# Designing a minibinder against a bacterial DUF2267 domain-containing protein

The target was a bacterial DUF2267 domain-containing protein.

Target sequence: MNYDTFVGQVQHRARLGSKGDAVAAIRSTLETLAERLTMEEARDLASQLPREIGIYLAIMPELYAQRMSLDDFFQLVAARGGVDVPGAVYHARVVMEVLGEAVSPGEIQDICAQLPEEFRSLIEAGSHGQLKRH

Starting binder: SEEEEIEEEVIEDILKLFRDNPKLMRALLKNLKKLVEEEDDEEYKKFLKRLFKRAYENYKFMWEYYGGEFDEEMEEEEKEVFNN

All structures and binding effects here were computed, and none should be taken as an experimental finding.

## Step 1

Swapping alanine 27 to valine and glutamate 38 to glutamine, both in binder helix 2, left predicted binding about level with the starting design. Neither sequence could be placed reliably on the target, so there were no contacts to compare. The starting design remained the current lead.

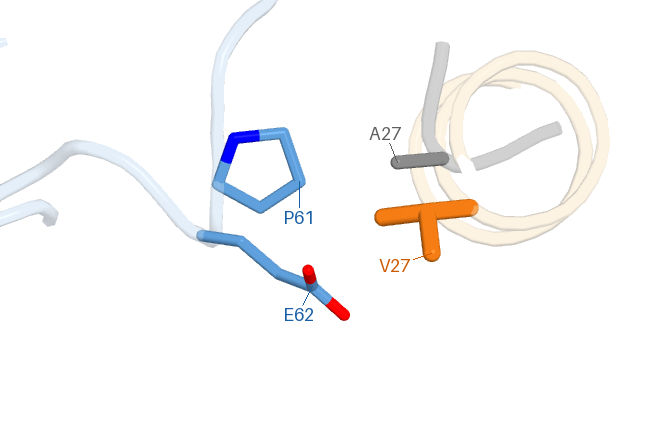
Alanine 27 to valine near target Pro61 and Glu62, with the old side chain gray, the new one orange and target residues blue. The close-ups each come from a single predicted structure, whose polar contacts are dashed; the text goes by what most predictions agree on, which may be fewer bonds.

## Step 2

With valine 10 to leucine in helix 1 and asparagine 31 to alanine in helix 2, the predicted interaction lost strength. One side chain grew and the other lost its amide, but without a dependable binding mode the cause was unclear. Both swaps were dropped.

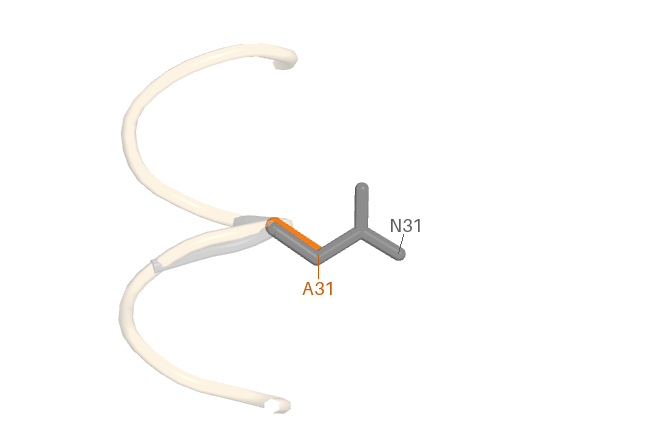
Asparagine 31 to alanine, the old binder laid onto the new pose, with no target residue close enough to draw.

## Step 3

The swaps were phenylalanine 18 to isoleucine in helix 1 and leucine 35 to isoleucine in helix 2, and the modelled hold became looser. Beta-branched residues can suit helices less well, though no contacts supported that explanation. The lead stood.

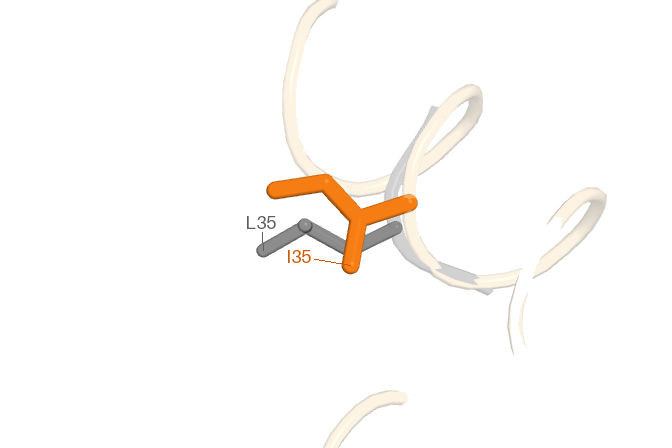
Leucine 35 to isoleucine, the old binder laid onto the new pose, with no target residue in range.

## Step 4

A variant with phenylalanine 18 to leucine and glutamate 38 to leucine was expected to bind more weakly than the current lead. It gave up an aromatic ring and a charge, still found no settled position, and was set aside.

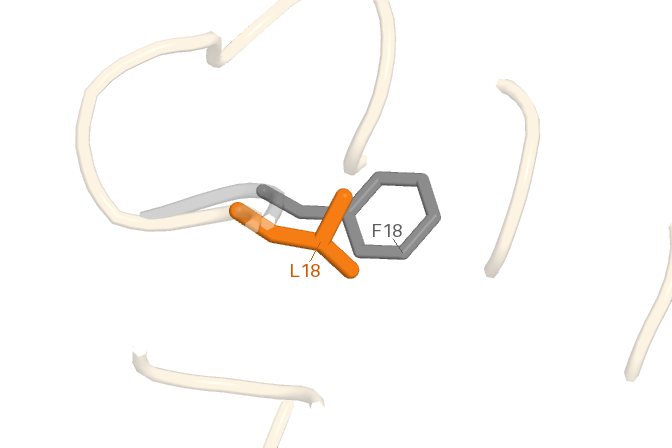
Phenylalanine 18 to leucine, the old binder laid onto the new pose, with no target residue near enough to show.

## Step 5

Given leucine 28 to phenylalanine in helix 2 and glutamate 39 to serine in the following loop, the model expected diminished binding. The docking stayed too uncertain to blame either the added bulk or the lost charge. Neither swap was kept.

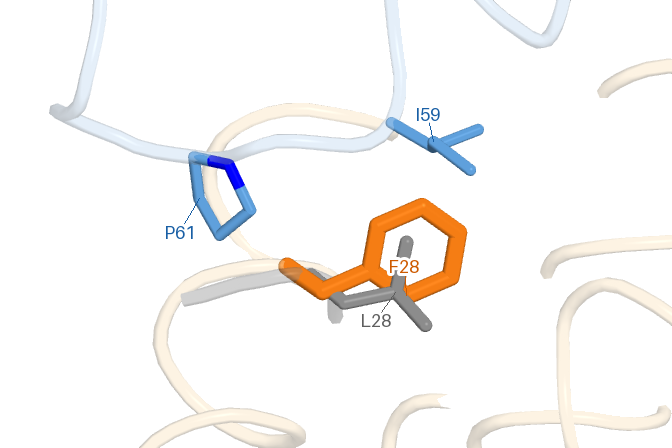
Leucine 28 to phenylalanine beside target Ile59 and Pro61.

## Step 6

Isoleucine 14 to lysine in helix 1, with aspartate 41 to serine in the loop, gave a variant predicted to bind less tightly. Putting a charge in place of a hydrophobic residue can be costly, but no trustworthy interface showed whether that mattered. The lead was unchanged.

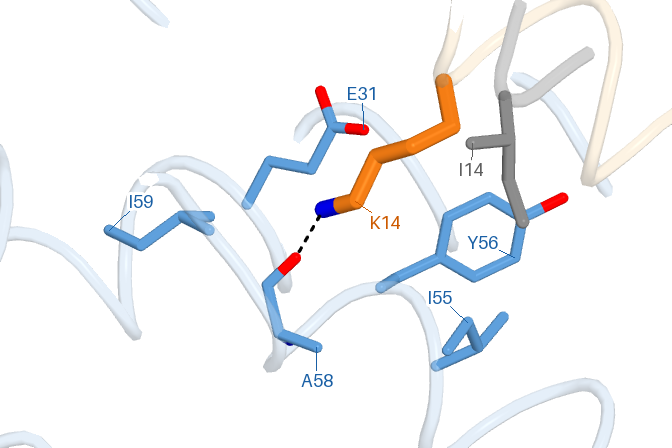
Isoleucine 14 to lysine among target Glu31, Ile55, Tyr56, Ala58 and Ile59.

## Step 7

With leucine 24 to glycine and leucine 35 to glutamate, the computed interaction weakened. Helix 2 lost hydrophobic surface and took on a glycine, which might have destabilized it, although the placement was again unreliable. The pair was discarded.

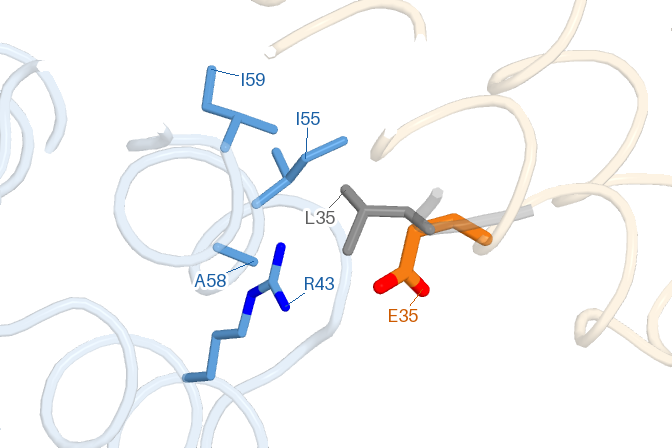
Leucine 35 to glutamate near target Arg43, Ile55, Ala58 and Ile59.

## Step 8

The swaps were glutamate 3 to glutamine in helix 1 and tyrosine 44 to tryptophan in helix 3, and the predicted hold became far tighter. A well-defined complex now appeared. Binder Trp44 lay against target Arg51, Glu52 and Ile55, while binder Gln3 hydrogen-bonded to that same Glu52.

The broad indole probably covered Ile55 and the aliphatic stems of its charged neighbors, and a neutral amide could approach Glu52 where a carboxylate would be repelled. The swaps shared the credit, and this variant became the current lead.

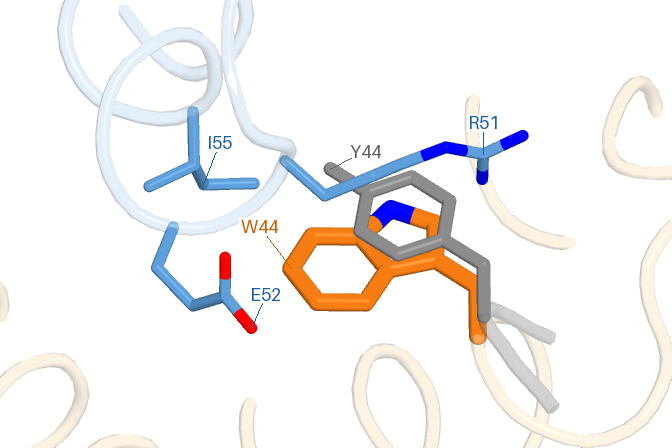
Tyrosine 44 to tryptophan against target Arg51, Glu52 and Ile55.

## Step 9

Adding valine 10 to isoleucine and aspartate 13 to histidine, both in helix 1, was expected to tighten binding greatly. Binder Val10 had touched target Tyr56, whereas Ile10 met Glu52 and Ile55, the patch used by the binder's tryptophan. Binder Asp13 had rested against target Arg27 and hydrogen-bonded to Tyr56. His13 instead hydrogen-bonded to target Arg27 and Glu31 and nestled against both, along with Tyr56.

Imidazole can donate and accept hydrogen bonds, so it plausibly suited this oppositely charged pair better than aspartate. Binder Leu35 also reached target Ala58. Both swaps entered the lead, their separate contributions unresolved.

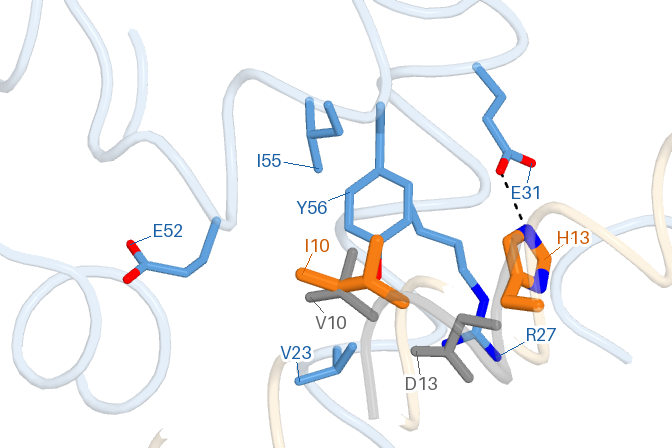
Aspartate 13 to histidine and valine 10 to isoleucine, with target Val23, Arg27, Glu31, Glu52, Ile55 and Tyr56.

## Step 10

Given glutamine 3 to glutamate and asparagine 31 to arginine, the model expected weaker binding. Binder Glu3 lost the hydrogen bond to target Glu52 and found no stable partner. Binder Asn31 had hydrogen-bonded to the target backbone at Ala58, Ile59 and Met60; Arg31 merely leaned on Met39 and Ile59, with its charge close to target Arg43.

Each swap thus seemed to trade hydrogen bonding for an unsuitable charge. Binder Phe18 and Leu24 gained contacts with target Ile59 and Leu63 respectively, while binder Leu35 left Ile59. The lead stayed.

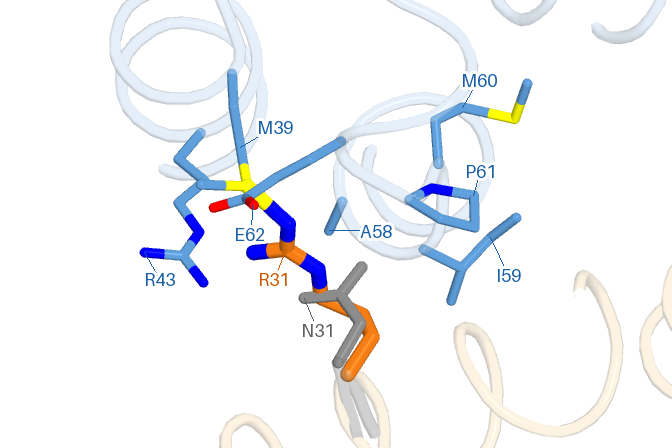
Asparagine 31 to arginine near target Met39, Arg43 and the stretch from Ala58 to Glu62.

## Step 11

The variant with aspartate 41 to tyrosine and tryptophan 44 to tyrosine was predicted to bind far less tightly. In the current lead, binder Asp41 and Trp44 both touched target Arg51, and the tryptophan also covered Glu52 and Ile55. Removing an acid beside that arginine while shrinking the ring may have undermined the whole patch, since the complex was no longer well defined. Both swaps were rejected.

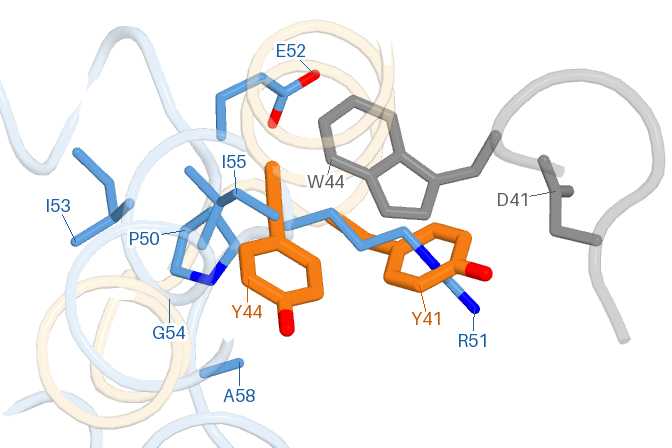
Tryptophan 44 to tyrosine and aspartate 41 to tyrosine, laid onto the earlier pose beside target Pro50 through Ile55 and Ala58.

## Step 12

With leucine 35 to valine and glutamate 39 to arginine, the modelled interaction lost a great deal of strength. Binder Leu35 had sat against target Ala58 and Ile59, and binder Glu39 had formed a salt bridge with target Arg51. The variant could not be docked reliably. A shorter hydrophobic reach, a reversed charge facing Arg51, or both could have been responsible. The lead held.

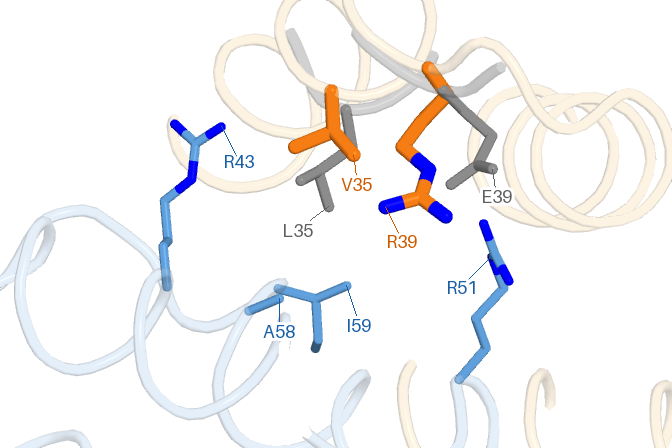
Leucine 35 to valine and glutamate 39 to arginine, laid onto the earlier pose near target Arg43, Arg51, Ala58 and Ile59.

## Step 13

The swaps were histidine 13 to tyrosine and tryptophan 44 to tyrosine, and the computed hold loosened. Binder Tyr13 kept histidine's packing partners and the hydrogen bond to target Glu31, but lost the one to Arg27. Binder Tyr44 touched only target Arg51, giving up Glu52 and Ile55.

The complex survived with tyrosine at 44, hinting that the swap at 41 had contributed to the collapse in step 11. Neither tyrosine was kept.

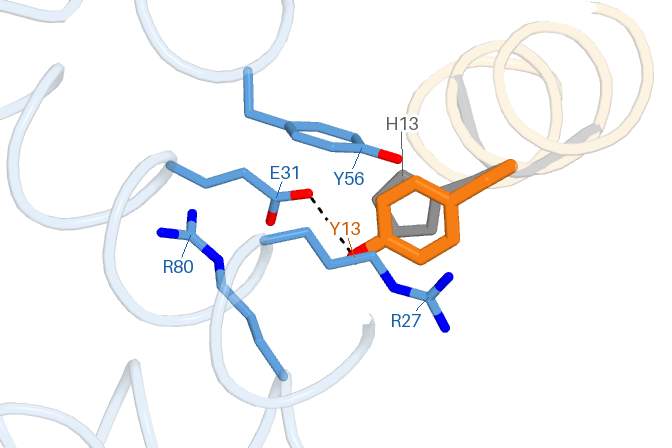
Histidine 13 to tyrosine with target Arg27, Glu31, Tyr56 and Arg80.

## Step 14

Isoleucine 10 to threonine with tryptophan 44 to phenylalanine was expected to bind much more weakly. Binder Phe44 retained all of tryptophan's partners, though with a smaller ring. The more polar Thr10 left target Glu52 and Ile55 for Tyr56.

Helix 1 appeared to shift: binder Gln3 lost its bond to target Glu52, and binder Ile6 moved from target Tyr3 to Lys19 and Val23. That cast suspicion on the threonine without clearing the phenylalanine. Both were dropped.

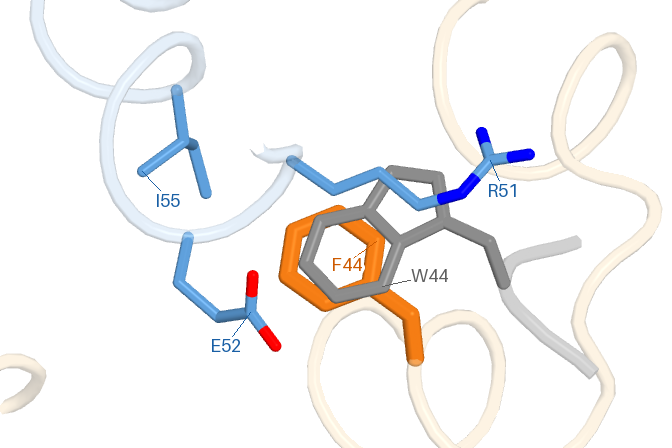
Tryptophan 44 to phenylalanine against target Arg51, Glu52 and Ile55.

## Step 15

Given leucine 17 to glutamine in helix 1 and leucine 28 to valine in helix 2, the model expected improved binding. Binder Leu17 had only grazed target Glu31 and Met60, whereas Gln17 hydrogen-bonded to Glu31, a likelier fit for an acidic neighbor. Binder Val28 kept leucine's contact with target Ile59 and added Pro61, perhaps because the smaller side chain let that loop settle closer.

Binder Phe18 gained target Met60, and binder Glu39 packed against Arg51. In exchange, binder Asn31 lost its backbone bond to target Ala58, and Leu35 left target Ile59. The pair was carried forward together.

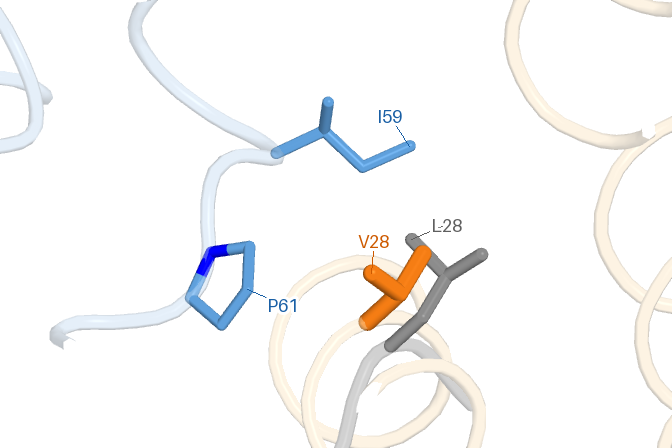
Leucine 28 to valine beside target Ile59 and Pro61.

## Step 16

The variant with arginine 19 to lysine, in the loop after helix 1, and glutamate 76 to lysine, in helix 4, was predicted to bind about as well as the current lead. Neither position made a lasting target contact before or after, which probably explained the indifference. The lead was retained.

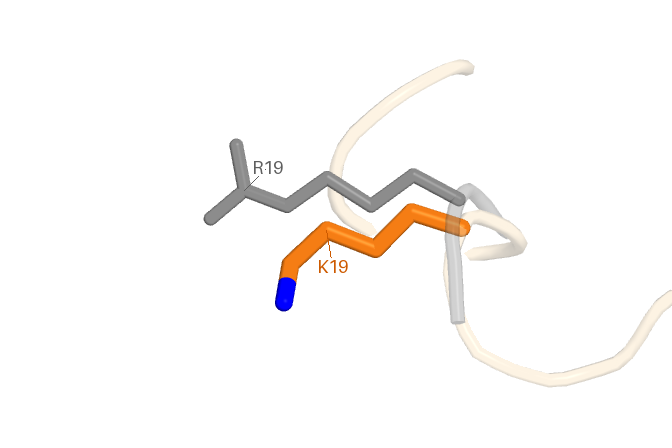
Arginine 19 to lysine, with no target residue close enough to draw.

## What this target wants

The best design came from step 15 and was predicted to bind far better than the start. It carried Gln3, Ile10, His13, Gln17, Val28 and Trp44.

Final binder: SEQEEIEEEIIEHILKQFRDNPKLMRAVLKNLKKLVEEEDDEEWKKFLKRLFKRAYENYKFMWEYYGGEFDEEMEEEEKEVFNN

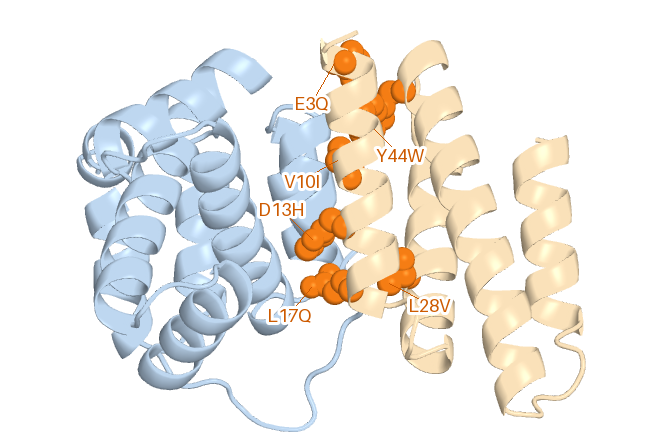
The final complex, with the target pale blue, the binder pale orange and side chains that differ from the start as orange spheres.

The predictions favored hydrophobic cover over the target helix bearing Arg51, Glu52 and Ile55, supplied by a broad tryptophan at binder position 44 and isoleucine at 10. Around it, they favored neutral glutamine at 3 for target Glu52 and glutamate at 39 for target Arg51. Target Arg27 and Glu31 suited polar partners: histidine at binder position 13 bridging them, glutamine at 17 bonding to Glu31, and glutamate at 9 pairing with Arg27.

Target Ala58 through Leu63 took mostly nonpolar side chains, namely binder Ile14, Phe18, Leu24, Ala27, Val28, Leu32 and Leu35, with Asn31 hydrogen-bonding to the target backbone.

The predictions disfavored variants with an acid at binder position 3, arginine at 31 or 39, threonine at 10, valine at 35, tyrosine at 13 or 41, or a smaller ring at 44. Because every swap came paired with another, these warnings remained inferences. The common thread was to keep the hydrophobic patches covered and avoid facing the target's charges with like ones.